User: I have a nanobody designed against an Actinomycetes nucleotidyltransferase domain-containing protein.

Target: MTIKHVDQARRLARDRFPDALAVVLAGSTATGRATARSDLDIAALVEDGGETGRETIRFEDRVVELFVHTRAGLVELFAADVAARRAVLQSMYATGLVLVDTNGEAGRARALAEADLRKRTPVPV

Starting design: QVQLVETGGGLVQAGGSLRLSCVASGGISEILAMGWFRQAPGKERDFVAGILWSSGVTYYQDSVKGRFTISRDNAKNTVYLQMNSLKPEDTAVYYCKAVAILEGSGDKPSKVWGRGTLVTVSS

Predicted starting complex, target first:
């Protein structure tokens, strides 16, 4: 990730997610083929009752992939990713650059992701 | 066929403690996560706490952190919620939820709810 990408992501976080509990900017290694066509990959943790979903937007001539979820969604999406043999959201929180951290929420989301990734060893062949 | 049954609800004075249990049974190939939600009258069902089944990692709503503890017993397919320092605003129907792969589902996770247990905290 470049300094220009980080600056753009911080502006996006302020513009689109002023009230988010956490916002992280992920590298392409964390998201892989799931976001192969985007320049910036953003995970945002919002309060319960907030708008959630996955969407693609344009911001400052960049293609941005947004992953927006609640606390309940964080647990459920992590669980569902294991069933699909994926770890996209876990990798985003574990390795991403924290742009917004309200009351330590980003740290807690990262800790959950890191612990889940560490303990979810693939079955040996 | 899949069934989540909550127990342990009841009436307790403010400052008191209560322990909820939820047993998952029937056609389950694998539990992926379990958690607790609560619904006060006229309100939406809110997340309280969750546990990822294999890793044992826990996650809490801020309003209950430090007061509530989620835990599990893998052998019994049971999740627990220890609720300490209870406040009147904790009064709600508490629902257990599971994310599980059911027999015959082809590895697609299903979300299953319990019927709920009432917790009333009096002042």
């Amino acid at each position: 990730m470049t300094i220009k990408h980080v600056d753009q992501a911080r502006r996006l976080a302020r513009d689109r997610f002023p009230d988010a509990l956490a916002v992280v900017l992920a590298g392409s290694t964390a998201t892989g083929r799931a976001t192969a066509r985007s320049d910036l990959d953003i995970a945002a943790l919002v309060e319960d009752g907030g708008e959630t979903g996955r969407e693609t937007i344009r911001f400052e001539d960049r293609v941005v992939e947004l992953f927006v979820h609640t606390r309940a969604g964080l647990v459920e999406l992590f669980a569902a990713d294991v069933a699909a043999r994926r770890a996209v959201l876990q990798s985003m929180y574990a390795t991403g650059l924290v742009l917004v951290d309200t009351n330590g929420e980003a740290g807690r989301a990262r800790a959950l992701a890191e612990a889940d990734l560490r303990k979810r060893t693939p079955v040996p062949v | 066929q899949v069934q989540l049954v909550e127990t342990g609800g009841g009436l307790v004075q403010a400052g008191g403690s209560l322990r909820l249990s939820c047993v998952a049974s029937g056609g389950i190939s694998e539990i992926l996560a379990m958690g607790w939600f609560r619904q006060a009258p006229g309100k939406e069902r809110d997340f309280v706490a969750g546990i990822l089944w294999s890793s044992g990692v826990t996650y809490y709503q801020d309003s209950v952190k430090g007061r509530f503890t989620i835990s599990r017993d893998n052998a019994k397919n049971t999740v627990y919620l220890q609720m300490n320092s209870l406040k009147p605003e904790d009064t709600a129907v508490y629902y257990c939820k599971a994310v599980a792969i059911l027999e015959g589902s082809g590895d697609k996770p299903s979300k299953v709810w319990g019927r709920g247990t009432l917790v009333t905290v009096s002042s």

How does it sit?

Model: Every structure and effect here is computed, and none is measured. Numbering runs sequentially along each chain, not by an antibody scheme.

The binder lies across two helical stretches of the target, R71 to A83 and E105 to K119. Its CDR2 residues L52, V57 and Y59 cover a largely hydrophobic surface, while K97 and K111 in CDR3 form salt bridges with target E76. Framework residues F37 and F47 rest against target A72. This is our initial working design, which a candidate replaces only if predicted to be better.

User: Describe the change in predicted affinity from mutating L to Y at position 52 and Y to P at position 59.

Model: Predicted affinity falls, and the candidate has no reliable placement. Binder L52 normally touches target V75, F78, A79 and D116, while Y59 lies against R71, L74, V75, R108 and L112 and hydrogen bonds to E105. Proline would give up that broad contact, and tyrosine may crowd position 52. The starting design stays.

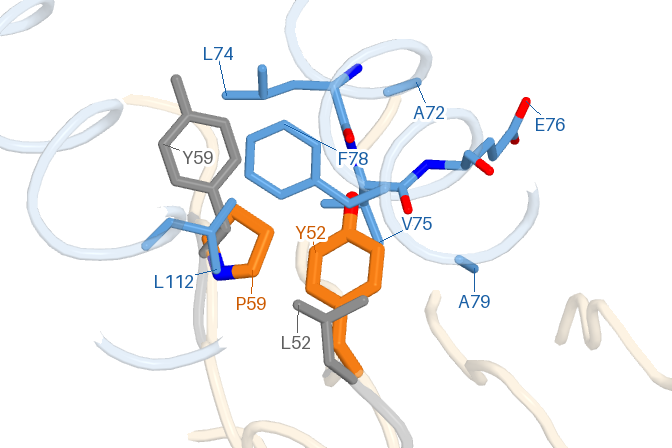
L to Y at position 52 and Y to P at position 59, overlaid on the earlier pose near target V75 and F78, with old side chains gray, new ones orange and target residues blue. Each close-up shows one of several predicted models, with close polar atoms joined by dashes; only those that persist from model to model count as bonds in the text.

User: Tell me whether L to I at position 52 with V to F at position 99 affects binding.

Model: It seems to: predicted binding improves greatly. Binder I52 keeps target F78, A79 and D116 but loses V75, and F99 in CDR3 keeps E76 but loses A79. Elsewhere, binder L32 and S55 ease away from target A79 and K119, and binder D62 leaves the like-charged E105. Less repulsion or a better hydrophobic fit may help, but the contacts don't clearly explain the gain. Both mutations enter the working design.

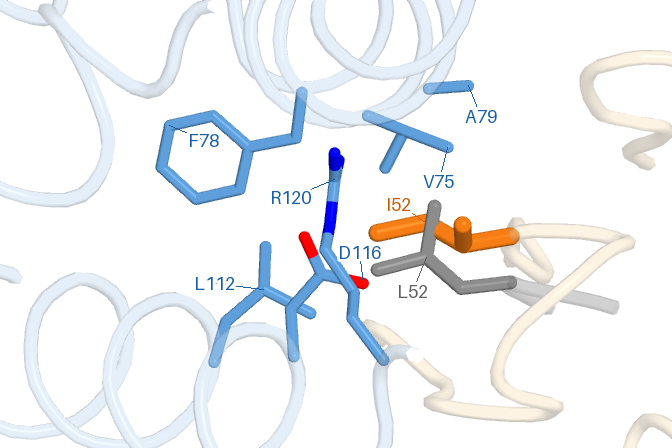
L to I at position 52, beside target V75, F78, A79 and D116.

User: I'm worried that I to V at position 52 with Y to T at position 59 might wreck binding. Should I be?

Model: Yes, binding is predicted to worsen sharply, with no dependable pose. Both side chains shrink, probably leaving gaps against target F78 and L112. Threonine keeps a hydroxyl but is unlikely to reach target E105.

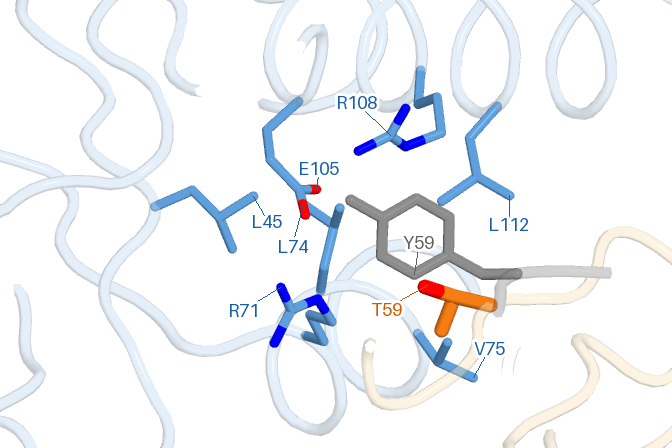
Y to T at position 59, with target R71, L74, E105 and L112.

User: What happens to predicted affinity with I to W at position 52 and K to Y at position 97?

Model: It drops steeply, and the binder's placement becomes uncertain. Tryptophan may be too bulky for the space beside target F78 and A79, and tyrosine cannot replace the lysine's salt bridge to target E76.

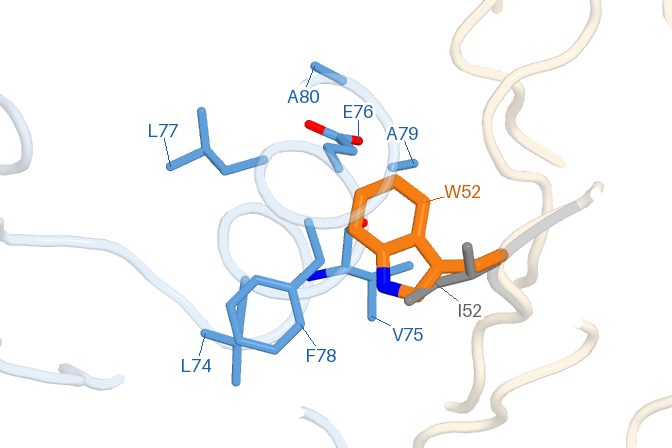
I to W at position 52, overlaid on the earlier pose near target V75, F78 and A79.

User: Does S to P at position 55 with V to K at position 57 affect binding?

Model: It seems to: modelled binding weakens greatly, and no convincing pose emerges. In the working design, S55 hydrogen bonds to target D116, and V57 touches target L112 and A115. Proline has no hydrogen bond donor, and lysine would bring charge onto a nonpolar patch.

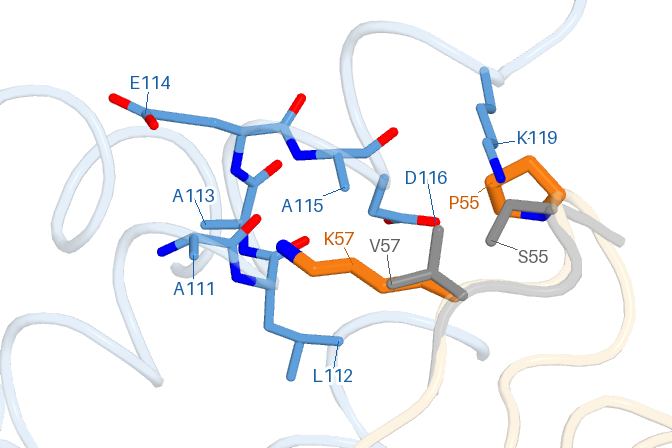
S to P at position 55 and V to K at position 57, overlaid on the earlier pose near target L112, D116 and K119.

User: Should I worry about S to F at position 54 with S to Y at position 55?

Model: Yes, predicted binding is far worse, and the pose is unresolved. Binder S54 only grazes target V82, while S55 bonds to D116. Adjacent aromatic rings may overfill this part of CDR2 and displace that bond.

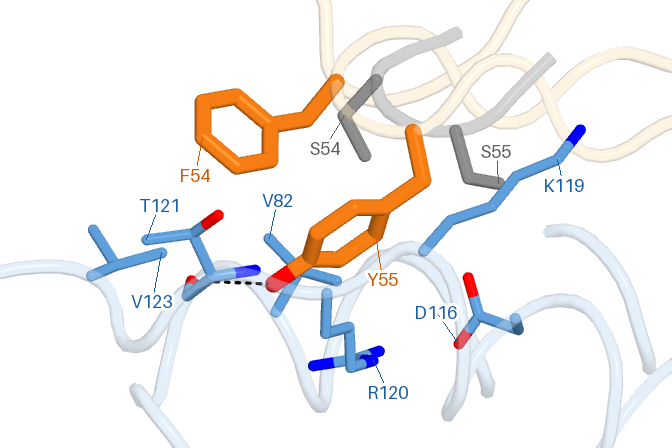
S to F at position 54 and S to Y at position 55, near target V82, D116 and K119.

User: Describe the effect of G to L at position 50 with F to R at position 99.

Model: Predicted affinity falls heavily, with no trustworthy pose. Binder G50 just brushes target V75, so there may be little room for a side chain. Arginine could in principle pair with target E76, but it removes the ring resting there and adds positive charge where binder K97 and K111 already supply it.

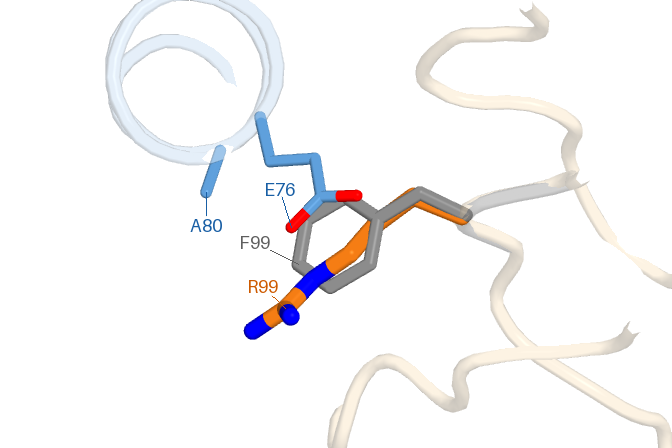
F to R at position 99, overlaid on the earlier pose beside target E76 and A80.

User: Tell me whether I to L at position 52 with S to F at position 54 matters.

Model: It seems to: predicted binding weakens markedly, and the binder has no settled position. Leucine contacts target F78 and A79 in the starting design, so it can fit there. That casts suspicion on the bulky F54 near target V82, though losing isoleucine may also cost something.

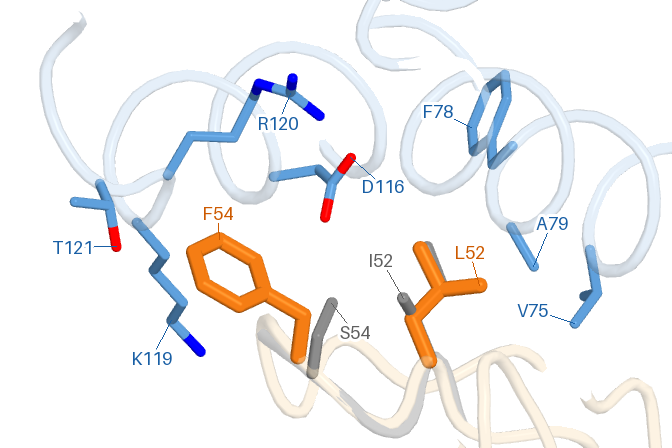
I to L at position 52 and S to F at position 54, near target F78, A79 and D116.

User: Could I to L at position 52 with F to S at position 99 wreck binding?

Model: Yes, it is predicted to be much weaker, without a credible pose. With leucine restored, this candidate differs from the start only in having serine instead of valine at 99. The start docks against target E76 and A79 there, which suggests that serine is too small or polar.

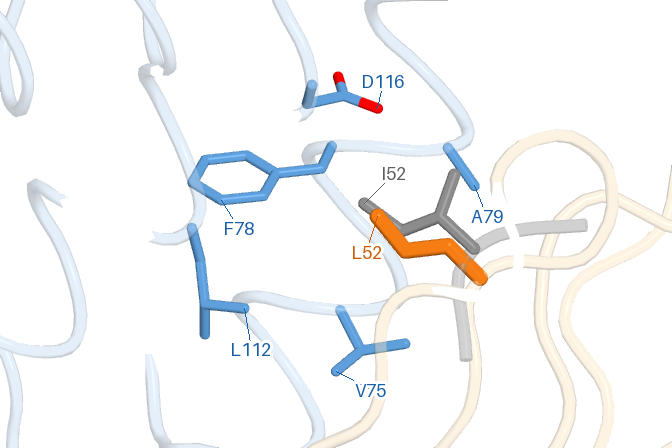
I to L at position 52, with target V75, F78, A79 and D116.

User: How does predicted affinity respond to Y to E at position 59 and F to R at position 99?

Model: It falls a long way, and the docking is unreliable. Glutamate would strip the ring from target L74, V75 and L112 and bring negative charge toward E105. R99 again removes the aromatic contact with target E76.

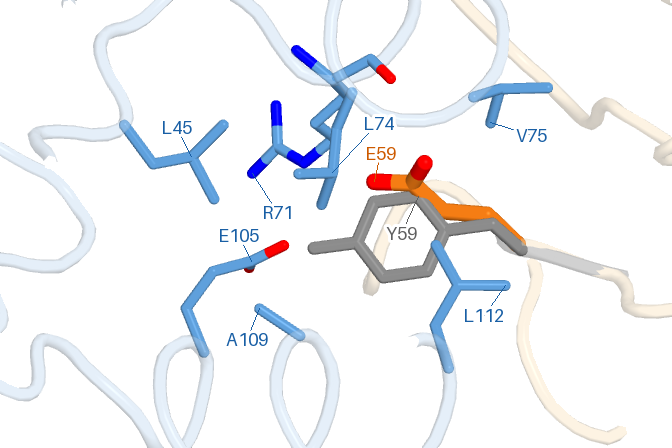
Y to E at position 59, overlaid on the earlier pose near target R71, L74, E105 and L112.

User: Does Y to W at position 59 with F to R at position 99 alter binding?

Model: It appears to: computed binding is far weaker, with no clear pose. Tryptophan stays aromatic, but is larger and lacks the hydroxyl suited to target E105. Since R99 also appears in other poor candidates, tryptophan cannot be judged alone.

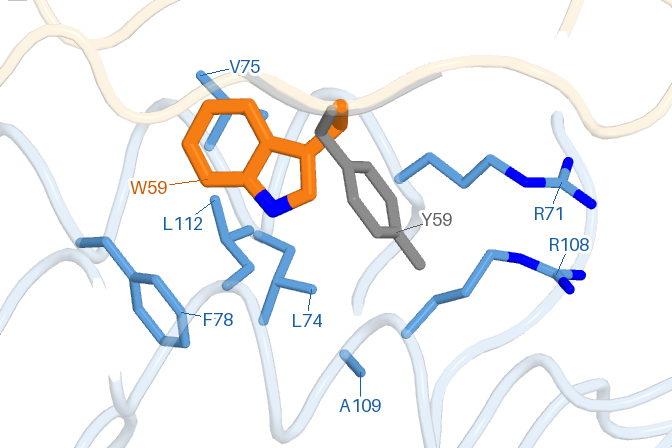
Y to W at position 59, overlaid on the earlier pose near target R71, V75, R108 and L112.

User: I'm uneasy about K to I at position 97 with F to I at position 99. Should I be?

Model: Yes, binding is expected to worsen greatly, and the placement is doubtful. Both original residues contact target E76. Losing the salt bridge and the ring probably leaves that carboxylate poorly matched.

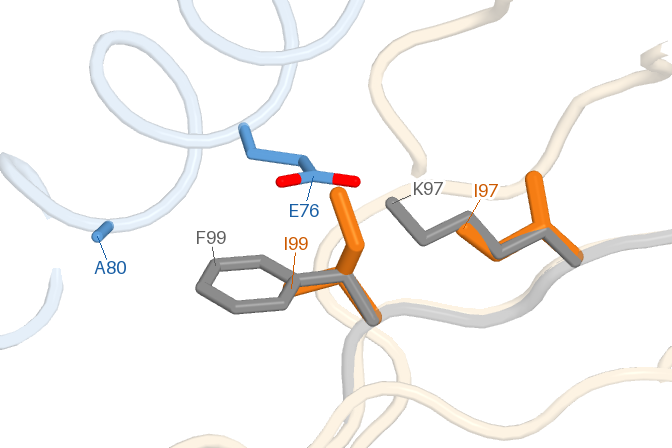
K to I at position 97 and F to I at position 99, overlaid on the earlier pose near target E76 and A80.

User: Describe the change from I to Y at position 52 with F to W at position 99.

Model: Predicted affinity drops sharply, leaving no firm pose. Both side chains grow, one against target F78 and A79, the other against E76. Crowding is plausible, and fits the other candidates with a ring at 52, though each carries a second mutation.

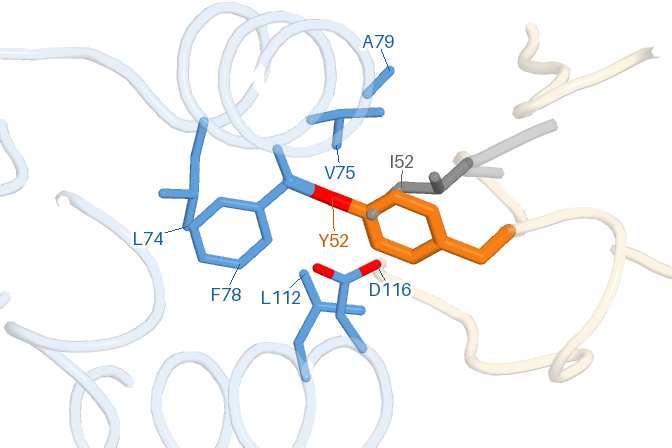
I to Y at position 52, beside target V75, F78, A79 and D116.

User: Tell me whether L to Q at position 32 with A to F at position 33 affects binding.

Model: It seems to: predicted binding weakens severely, and the pose is uncertain. These CDR1 residues only skim the target, L32 at A79 and A80, and A33 at V75 and A79. Glutamine adds polarity beside nonpolar residues, and phenylalanine may collide with the helix.

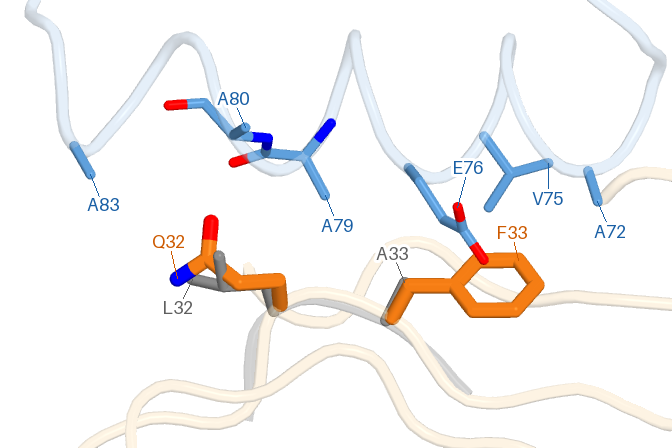
L to Q at position 32 and A to F at position 33, overlaid on the earlier pose near target V75, A79 and A80.

User: Should I worry about E to R at position 30 with T to A at position 58?

Model: No, predicted binding improves. In CDR1, E30 has no stable target contact, whereas R30 grazes target A83. In CDR2, position 58 lightly touches target L112 either way, and binder S55 regains contact with target K119. The charge reversal or a small loop adjustment might help, but these light contacts don't settle the cause. Both mutations join the working design.

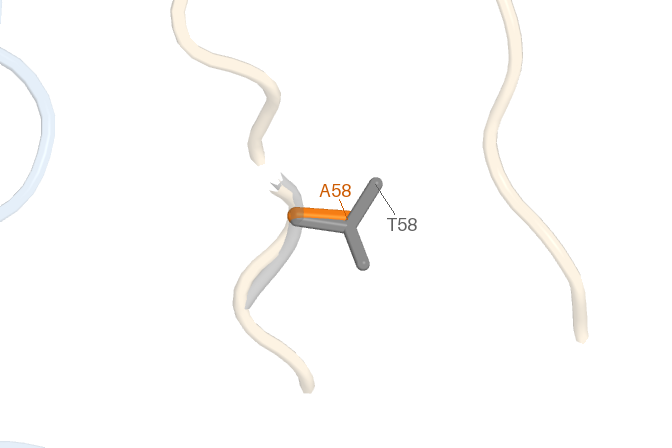
T to A at position 58, with no target residue close enough to be drawn.

User: What does L to W at position 32 with V to E at position 57 do to predicted affinity?

Model: It falls steeply, with no dependable pose. Binder L32 brushes target A79, A80 and A83, where tryptophan may not fit. V57 now touches target L112, A115 and K119. Glutamate might pair with K119, but would put charge against the nonpolar pair, as lysine would. The working design stays.

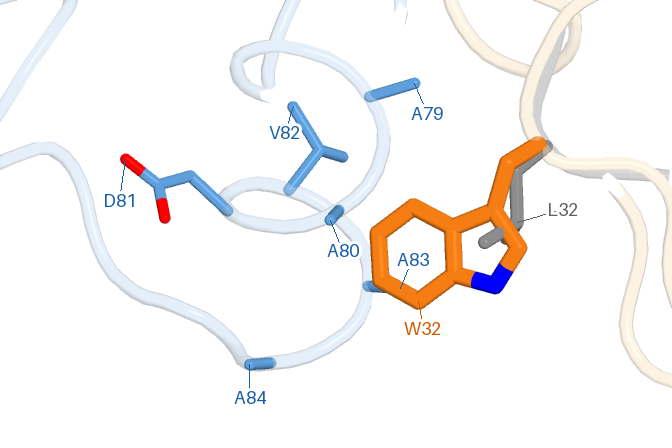
L to W at position 32, overlaid on the earlier pose near target A79, A80 and A83.

User: Which design is best overall?

Model: The one carrying E to R at position 30, L to I at position 52, T to A at position 58 and V to F at position 99. It has a confidently modelled interface and is predicted to bind far better than the start.

Final design: QVQLVETGGGLVQAGGSLRLSCVASGGISRILAMGWFRQAPGKERDFVAGIIWSSGVAYYQDSVKGRFTISRDNAKNTVYLQMNSLKPEDTAVYYCKAFAILEGSGDKPSKVWGRGTLVTVSS

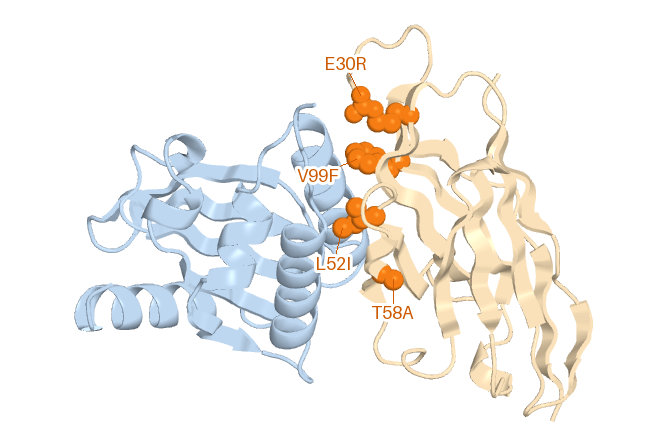
The whole final complex, target pale blue and binder pale orange, with side chains that differ from the start as orange spheres.

User: So what does this target want from a binder?

Model: The predictions favor a closely fitted CDR2: isoleucine at 52 against target F78 and A79, serine at 55 bonding to D116, a small hydrophobic residue at 57 against L112 and A115, and tyrosine at 59 spanning both helical stretches and bonding to E105.

In CDR3, they favor lysines at 97 and 111 with phenylalanine at 99, all meeting target E76. The framework contributes too: F37 and F47 cover target A72, Q61 hydrogen bonds to R71, and D62 pairs with R108.

They disfavor candidates with added bulk at binder positions 32, 33, 50, 52, 54 or 55, charge at 57, arginine or serine at 99, or loss of Y59 or K97. Because the mutations come in pairs, these preferences for individual positions remain inferences.